Researcher: The target is a 4'-phosphopantetheinyl transferase superfamily protein from Clostridiaceae bacterium.

Target sequence: MISIETYIMDTEIISDERLYHRLLTNMPAYRQEKIRSYIFEKDRLLSLGAGALLAYSLGSRGISEHRDIQLGDNGKPYLSSRLHYNISHSGSKIVCSFSEQEVGVDLEQILPVDDSLIRQVCVASEQAHLLQLEPEAQGREFFVLWTAKESYMKLRGTGLALPPKQLELIFGDPLRIRDAGTSSNVQFRRYPLENYCLTVCSEHADFADSLISIDNPDELKAIFS

Starting minibinder: MKKDKKKFNLEAILYRLMKIELKFSRSKEDPKETVERFDFEAEELIEEAKRRGAPKSIIREAKKIARELKKELKEKLGLD

This is the structural model for those sequences.
Amino acid sequence: MISIETYIMDTEIISDERLYHRLLTNMPAYRQEKIRSYIFEKDRLLSLGAGALLAYSLGSRGISEHRDIQLGDNGKPYLSSRLHYNISHSGSKIVCSFSEQEVGVDLEQILPVDDSLIRQVCVASEQAHLLQLEPEAQGREFFVLWTAKESYMKLRGTGLALPPKQLELIFGDPLRIRDAGTSSNVQFRRYPLENYCLTVCSEHADFADSLISIDNPDELKAIFS
Amino acid sequence: MKKDKKKFNLEAILYRLMKIELKFSRSKEDPKETVERFDFEAEELIEEAKRRGAPKSIIREAKKIARELKKELKEKLGLD
Repeated sequence: MISIETYIMDTEIISDERLYHRLLTNMPAYRQEKIRSYIFEKDRLLSLGAGALLAYSLGSRGISEHRDIQLGDNGKPYLSSRLHYNISHSGSKIVCSFSEQEVGVDLEQILPVDDSLIRQVCVASEQAHLLQLEPEAQGREFFVLWTAKESYMKLRGTGLALPPKQLELIFGDPLRIRDAGTSSNVQFRRYPLENYCLTVCSEHADFADSLISIDNPDELKAIFS
Repeated sequence: MKKDKKKFNLEAILYRLMKIELKFSRSKEDPKETVERFDFEAEELIEEAKRRGAPKSIIREAKKIARELKKELKEKLGLD
């Protein structure tokens, strides 16, 4: 059984103009169109970074988007393998998680939150936990909750159908979640990052012990074949 | 039987729009650019809902909520 692996990259490593353009021309057509649709360079850089990290991660498994992507009847791309992946980005960071099982990932930069957002997103038990905390801890714990719920919704593929208040996070180590009052067997893994919350979830808790960090632009040369 | 025909929930879409507003309400970058980036991300979310087949009534309400959140964002950033 292959562990659930999570790759991380900072957009800074693709900020060099020559590398940027080389990566862009190597992206599949659907990704190039997505990148071009953004008005702002920050958003283009994040989208290219997501594509690069995905290409790198797939390549480490012998999968090529150009070769192994299939087109459905309507022209939409998909992978034919039993490989599942999920991507998230926040601030300047991008993550991609891979599993032979369903997987969800969410990455969020920790920011101050106000009581109105907590009341809007959280059920009563969660509000009671959060609102008693000092403001700095409140912000951190809110994003623990937020990334856990978001990763769960991504795992289920229900992000446009499932209201956050249907979910109740049980704070602790390990985190647990109830869905419409029913305990879920979804497992969570958090990875420590300065100023970020990163949460990965799956029904099968075989999470890799550490992130696979892409720290050097030269590592991305593997994408070029 | 395929499982990709999930129903849509306006509250779920609302929370995602609020997440976008939260991200930008705390930005220290140029306020006008920040509002334009909010617009872009909110529109992307709504377009994804359209692509997944969300009913027109949900899309209409999501657009209304996005406009309301944009107004709130402008106020938080000191714009008119």

Modeller: All structures and binding effects here are predicted, not measured.

Researcher: The binder's Lys19 forms salt bridges with target Asp106 and Glu108 and rests against Trp146. What happens to binding with lysine 19 to aspartate?

Modeller: It likely goes down, so the starting design stays our baseline. Asp19 hydrogen-bonds to target Trp146 but sits near Asp106, Glu108 and Glu150, probably turning attraction into repulsion.

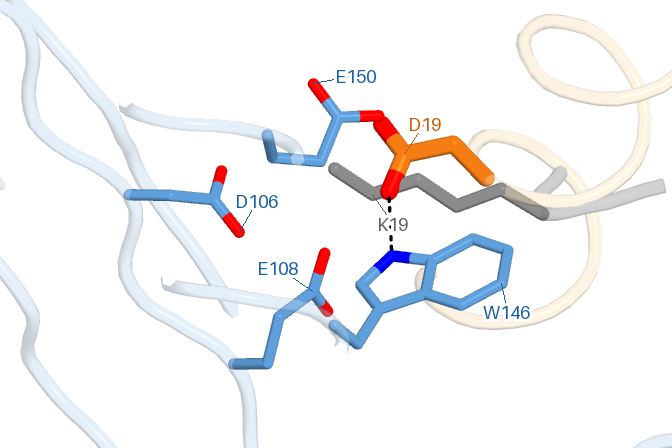
Lysine 19 to aspartate, old side chain gray and new orange, with target Asp106, Glu108, Trp146 and Glu150 in blue. Each close-up shows one of several predicted models, with close polar atoms joined by dashes; the text counts only contacts that most of the models share.

Researcher: Lys7, in a binder loop, grazes target Leu160 and Ala161. Should lysine 7 to alanine bind worse than the baseline?

Modeller: No, it is predicted to bind about the same, and the swap is not kept. Alanine is just as peripheral, suggesting the lysine contributes little.

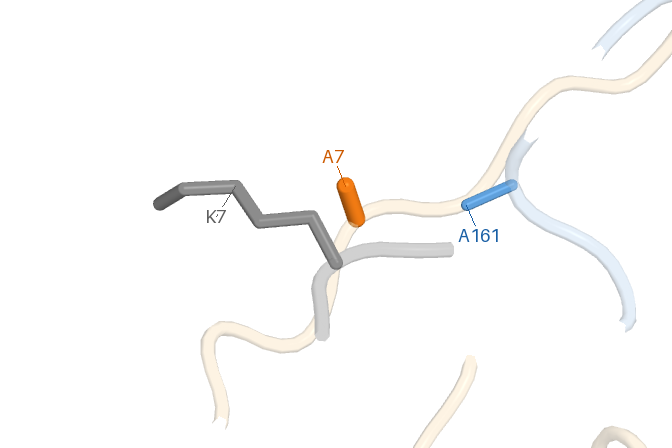
Lysine 7 to alanine, beside target Ala161.

Researcher: Arg26, in the binder's second helix, lies against target Leu111 and Pro112 and hydrogen-bonds to the latter's backbone. Does arginine 26 to histidine leave binding unchanged?

Modeller: No, predicted binding goes up, making this the baseline. His26 loses the hydrogen bond but still touches both residues. Its compact ring may suit that nonpolar loop, though contacts also shift around target Leu160.

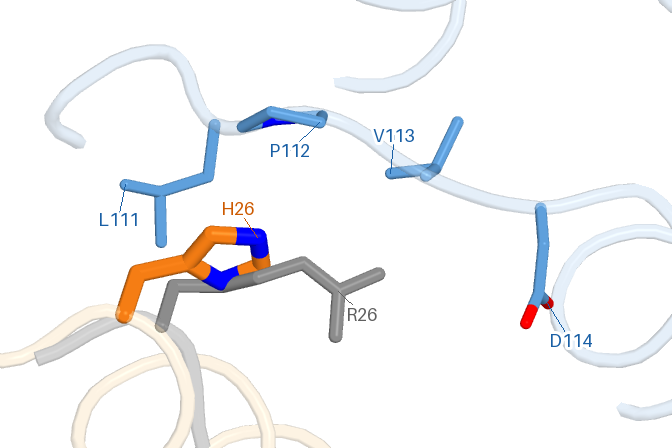
Arginine 26 to histidine, with target Leu111, Pro112, Val113 and Asp114.

Researcher: Binder Met18 touches target Leu117, Gln120 and Val121, while binder Phe40, in the third helix, touches target Tyr38 and Ile39. With methionine 18 to leucine and phenylalanine 40 to isoleucine, do we lose affinity?

Modeller: No, modelled affinity holds, but neither swap is kept. Leu18 retains only target Leu117, and Ile40 meets target Ile39 and Phe40. Staying hydrophobic may be enough.

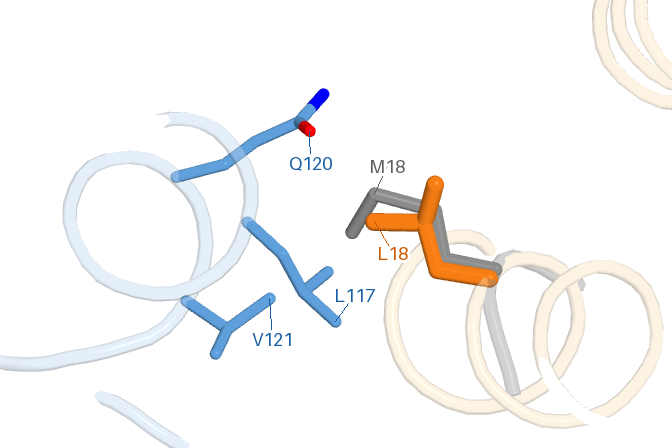
Methionine 18 to leucine, with target Leu117, Gln120 and Val121.

Researcher: In the binder's third helix, Arg37 leans on target Phe40 and the like-charged Lys42 and forms a salt bridge with Asp43. Ala49 skims target Leu160. Does arginine 37 to leucine with alanine 49 to glutamine improve or spoil binding?

Modeller: It is predicted to spoil it badly, and both are dropped. Leu37 keeps only target Phe40. Gln49 presses on target Leu160, and the binder's hydrogen bonds to the Gly159 and Leu160 backbone disappear. Either swap could be responsible.

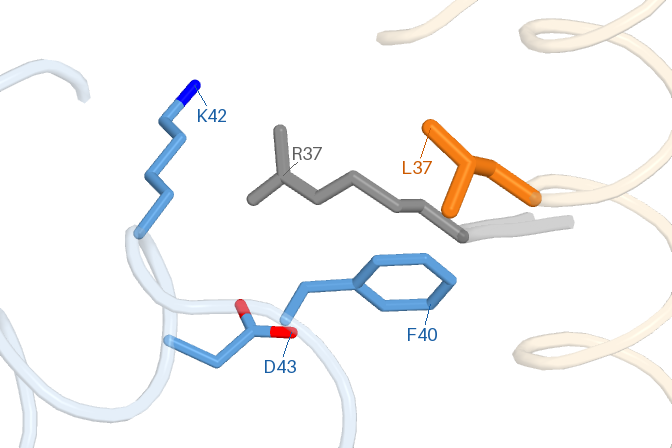
Arginine 37 to leucine, with target Phe40, Lys42 and Asp43.

Researcher: Binder Glu11 lies along target Pro163, Pro164 and Lys165. What happens with glutamate 11 to phenylalanine plus arginine 37 to valine, replacing that same partner of target Asp43?

Modeller: Binding likely falls sharply, so the baseline stands. Phe11 hardly reaches the prolines, and Val37 touches target Ile39 and Phe40 without the salt bridge. Binder Glu29 also loses its bridge to target Lys42. Lost charge pairing may matter, but this step cannot separate the swaps.

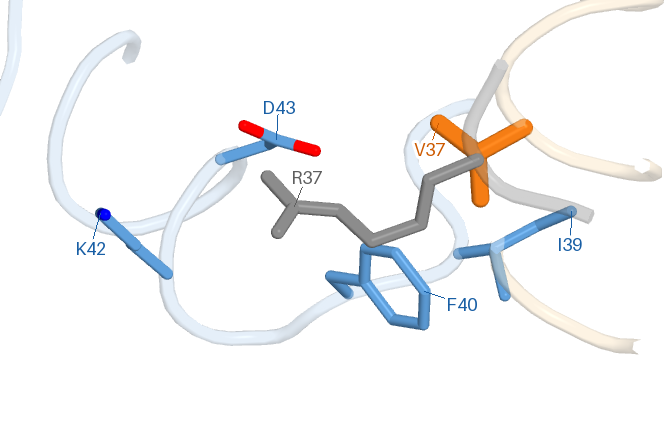
Arginine 37 to valine, with target Ile39, Phe40, Lys42 and Asp43.

Researcher: Tyr15, in the binder's second helix, contacts target Val121, Trp146, Glu150, Met153 and Pro164, and Arg37 still pairs with target Asp43. Does tyrosine 15 to valine with arginine 37 to tryptophan leave binding unchanged?

Modeller: No, computed binding goes up, and both enter the baseline. Val15 nestles among target Gln120, Val121, Trp146 and Pro164, perhaps fitting more easily. Trp37 covers target Phe40, Lys42 and Asp43 and hydrogen-bonds to Asp43, without putting a positive charge beside Lys42. This step alone credits neither swap.

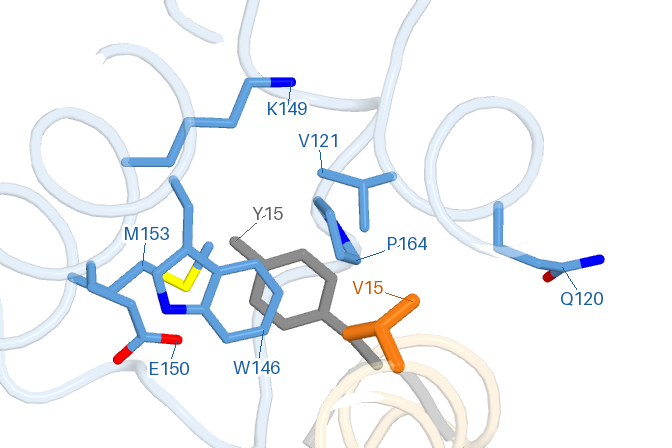
Tyrosine 15 to valine, with target Gln120, Val121, Trp146, Glu150, Met153 and Pro164.

Researcher: Should reversing one of those, valine 15 to tyrosine in that pocket by target Gln120 and Trp146, bind worse than the baseline?

Modeller: Yes, far worse in the prediction, so valine stays. Tyr15 touches target Val121, Trp146 and Pro164, but both it and binder Leu14 lose target Gln120. This isolates valine's advantage when Trp37 is present; the bulky ring may hold the helix away.

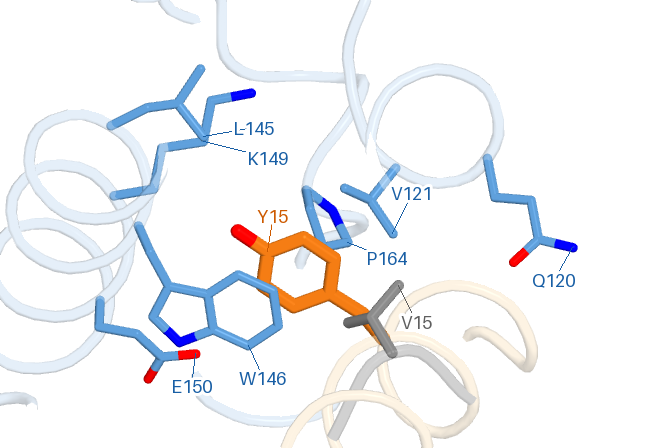
Valine 15 to tyrosine, with target residues including Gln120, Val121, Trp146 and Pro164.

Researcher: Arg52, in the binder's third helix, sits near the target's similarly charged Lys76. If we swap arginine 52 to alanine, do we lose affinity?

Modeller: No, affinity is expected to hold, and the baseline stays. Ala52 has no lasting target contact, so the repulsion it removes is probably minor.

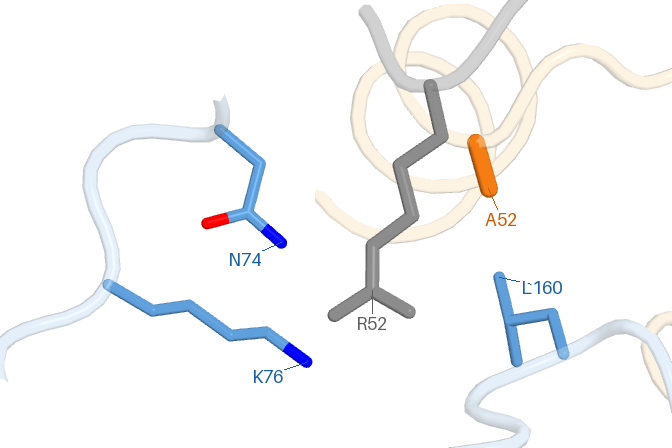
Arginine 52 to alanine, with target Asn74, Lys76 and Leu160.

Researcher: The binder's loop residue Phe8 rests on target Leu160. Does phenylalanine 8 to tryptophan tend to improve or spoil binding?

Modeller: Neither, by prediction, and it is not adopted. Trp8 adds target Ala161, but binder Asn9 loses its backbone hydrogen bond to Leu160, possibly cancelling any gain.

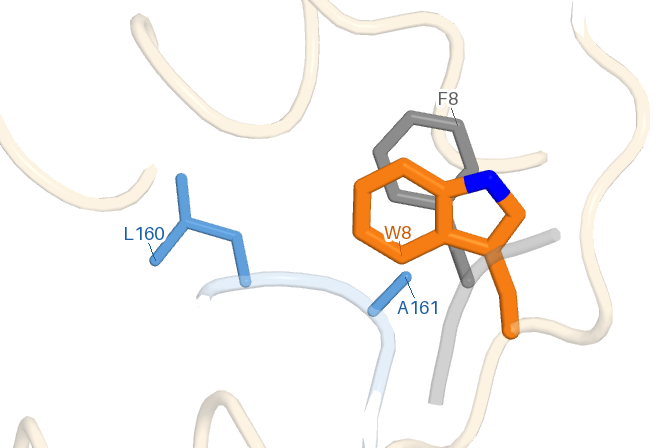
Phenylalanine 8 to tryptophan, with target Leu160 and Ala161.

Researcher: Lys3, in the binder's first helix, has no stable target contact, while Leu22, in the second, touches target Leu111 and Val113. What happens with lysine 3 to proline and leucine 22 to phenylalanine?

Modeller: Binding likely goes down, and both are discarded. Pro3 stays off the interface, while Phe22 adds target Leu117 and Phe143. The ring may crowd the site, or proline may disturb its helix.

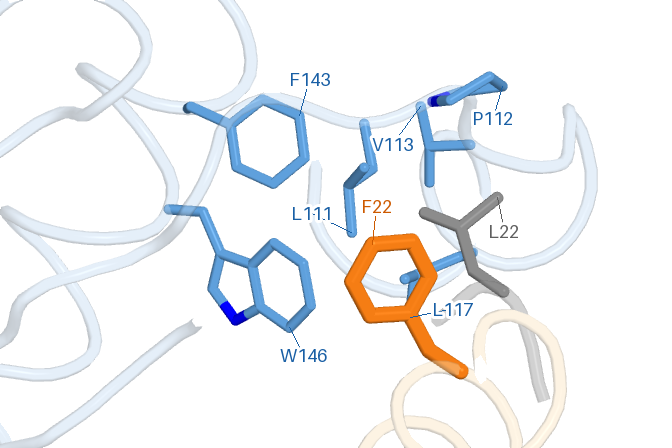
Leucine 22 to phenylalanine, with target Leu111, Pro112, Val113, Leu117, Phe143 and Trp146.

Researcher: Back at the binder loop touching target Leu160, should phenylalanine 8 to leucine bind worse?

Modeller: No, it is modelled as about equal to the baseline, which keeps Phe8. Leu8 settles on target Pro163 instead, suggesting an adaptable loop.

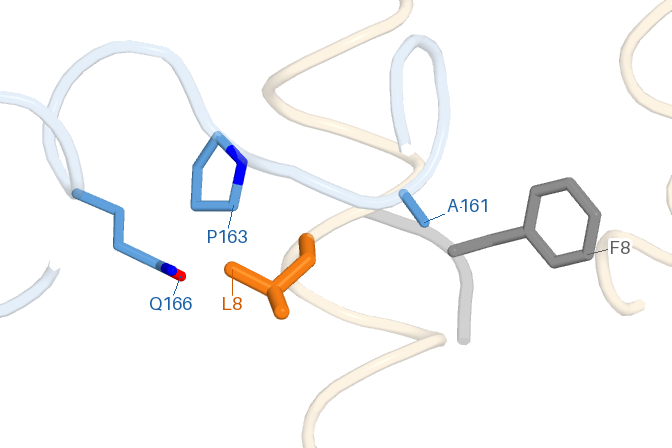
Phenylalanine 8 to leucine, the old binder overlaid on the new pose, with target Ala161, Pro163 and Gln166.

Researcher: Binder Asp4 makes no consistent target contact, and Leu22 still meets target Leu111 and Val113. Does aspartate 4 to phenylalanine with leucine 22 to phenylalanine leave binding unchanged?

Modeller: No, predicted binding drops steeply, and neither is kept. Phe4 finds no partner, while Phe22 adds target Pro112, Leu117 and Phe143. Those contacts don't explain the drop. Phe22 is suspect after appearing in both losing pairs, but neither step isolates it.

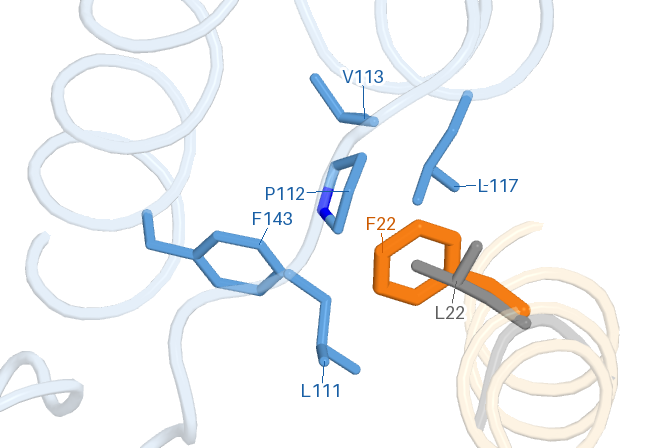
Leucine 22 to phenylalanine, with target Leu111, Pro112, Val113, Leu117 and Phe143.

Researcher: If we swap arginine 52 to leucine, removing the charge near target Lys76, do we lose affinity?

Modeller: No, computed affinity is about level, and the baseline remains. Like alanine, Leu52 doesn't engage the target, so this position seems to matter little.

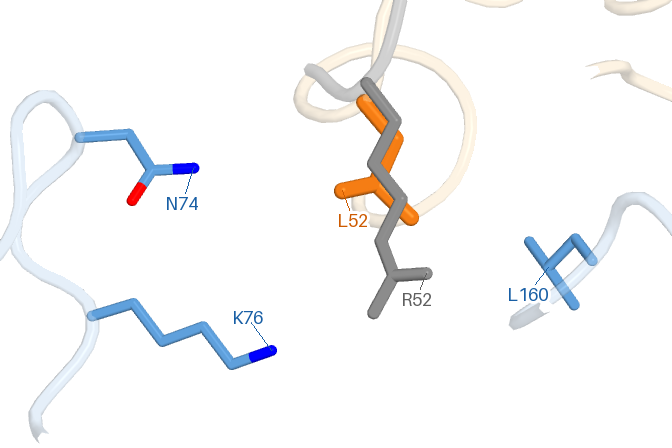
Arginine 52 to leucine, with target Asn74, Lys76 and Leu160.

Researcher: Glu44, in the binder's third helix, brushes target Ser37 and Tyr38. Does glutamate 44 to tryptophan improve or spoil binding?

Modeller: It is predicted to do neither, and is left out. Trp44 only skims target Tyr38, probably burying too little surface to help.

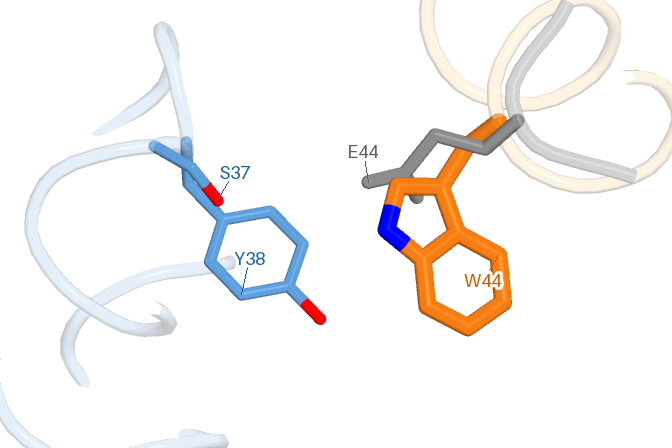
Glutamate 44 to tryptophan, with target Ser37 and Tyr38.

Researcher: Which design comes out best?

Modeller: The one carrying tyrosine 15 to valine, arginine 26 to histidine and arginine 37 to tryptophan. It is predicted to bind far better than the start, with a confidently modelled interface.

Final sequence: MKKDKKKFNLEAILVRLMKIELKFSHSKEDPKETVEWFDFEAEELIEEAKRRGAPKSIIREAKKIARELKKELKEKLGLD

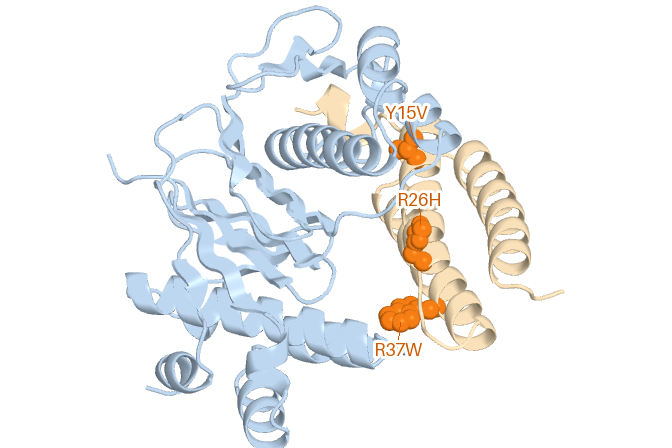
The final complex, target pale blue and binder pale orange, with the changed side chains as orange spheres.

Researcher: What does this target want from a binder?

Modeller: Along the binder's second helix, the predictions favor compact valine over tyrosine at 15, against target Val121, Trp146 and Pro164. They favor positive lysine at 19, facing the acidic patch around target Glu108, and histidine at 26, against target Leu111 and Pro112. Binder Met18 and Leu22 supply hydrophobic packing in between. Binder Asn9 and Arg16 hydrogen-bond to the target backbone at Leu160 and Gly159, though no swap tests them.

At binder position 37, the retained side chains, arginine and then tryptophan, both cover target Phe40 and make a polar bond to Asp43; tryptophan is not shown to help by itself. Binder positions 7, 8, 44 and 52 tolerate the swaps tried without benefit.

The predictions argue against aspartate at 19 and tyrosine at 15. Less certainly, since these come only in paired swaps, they disfavor phenylalanine at 22 and leucine or valine at 37.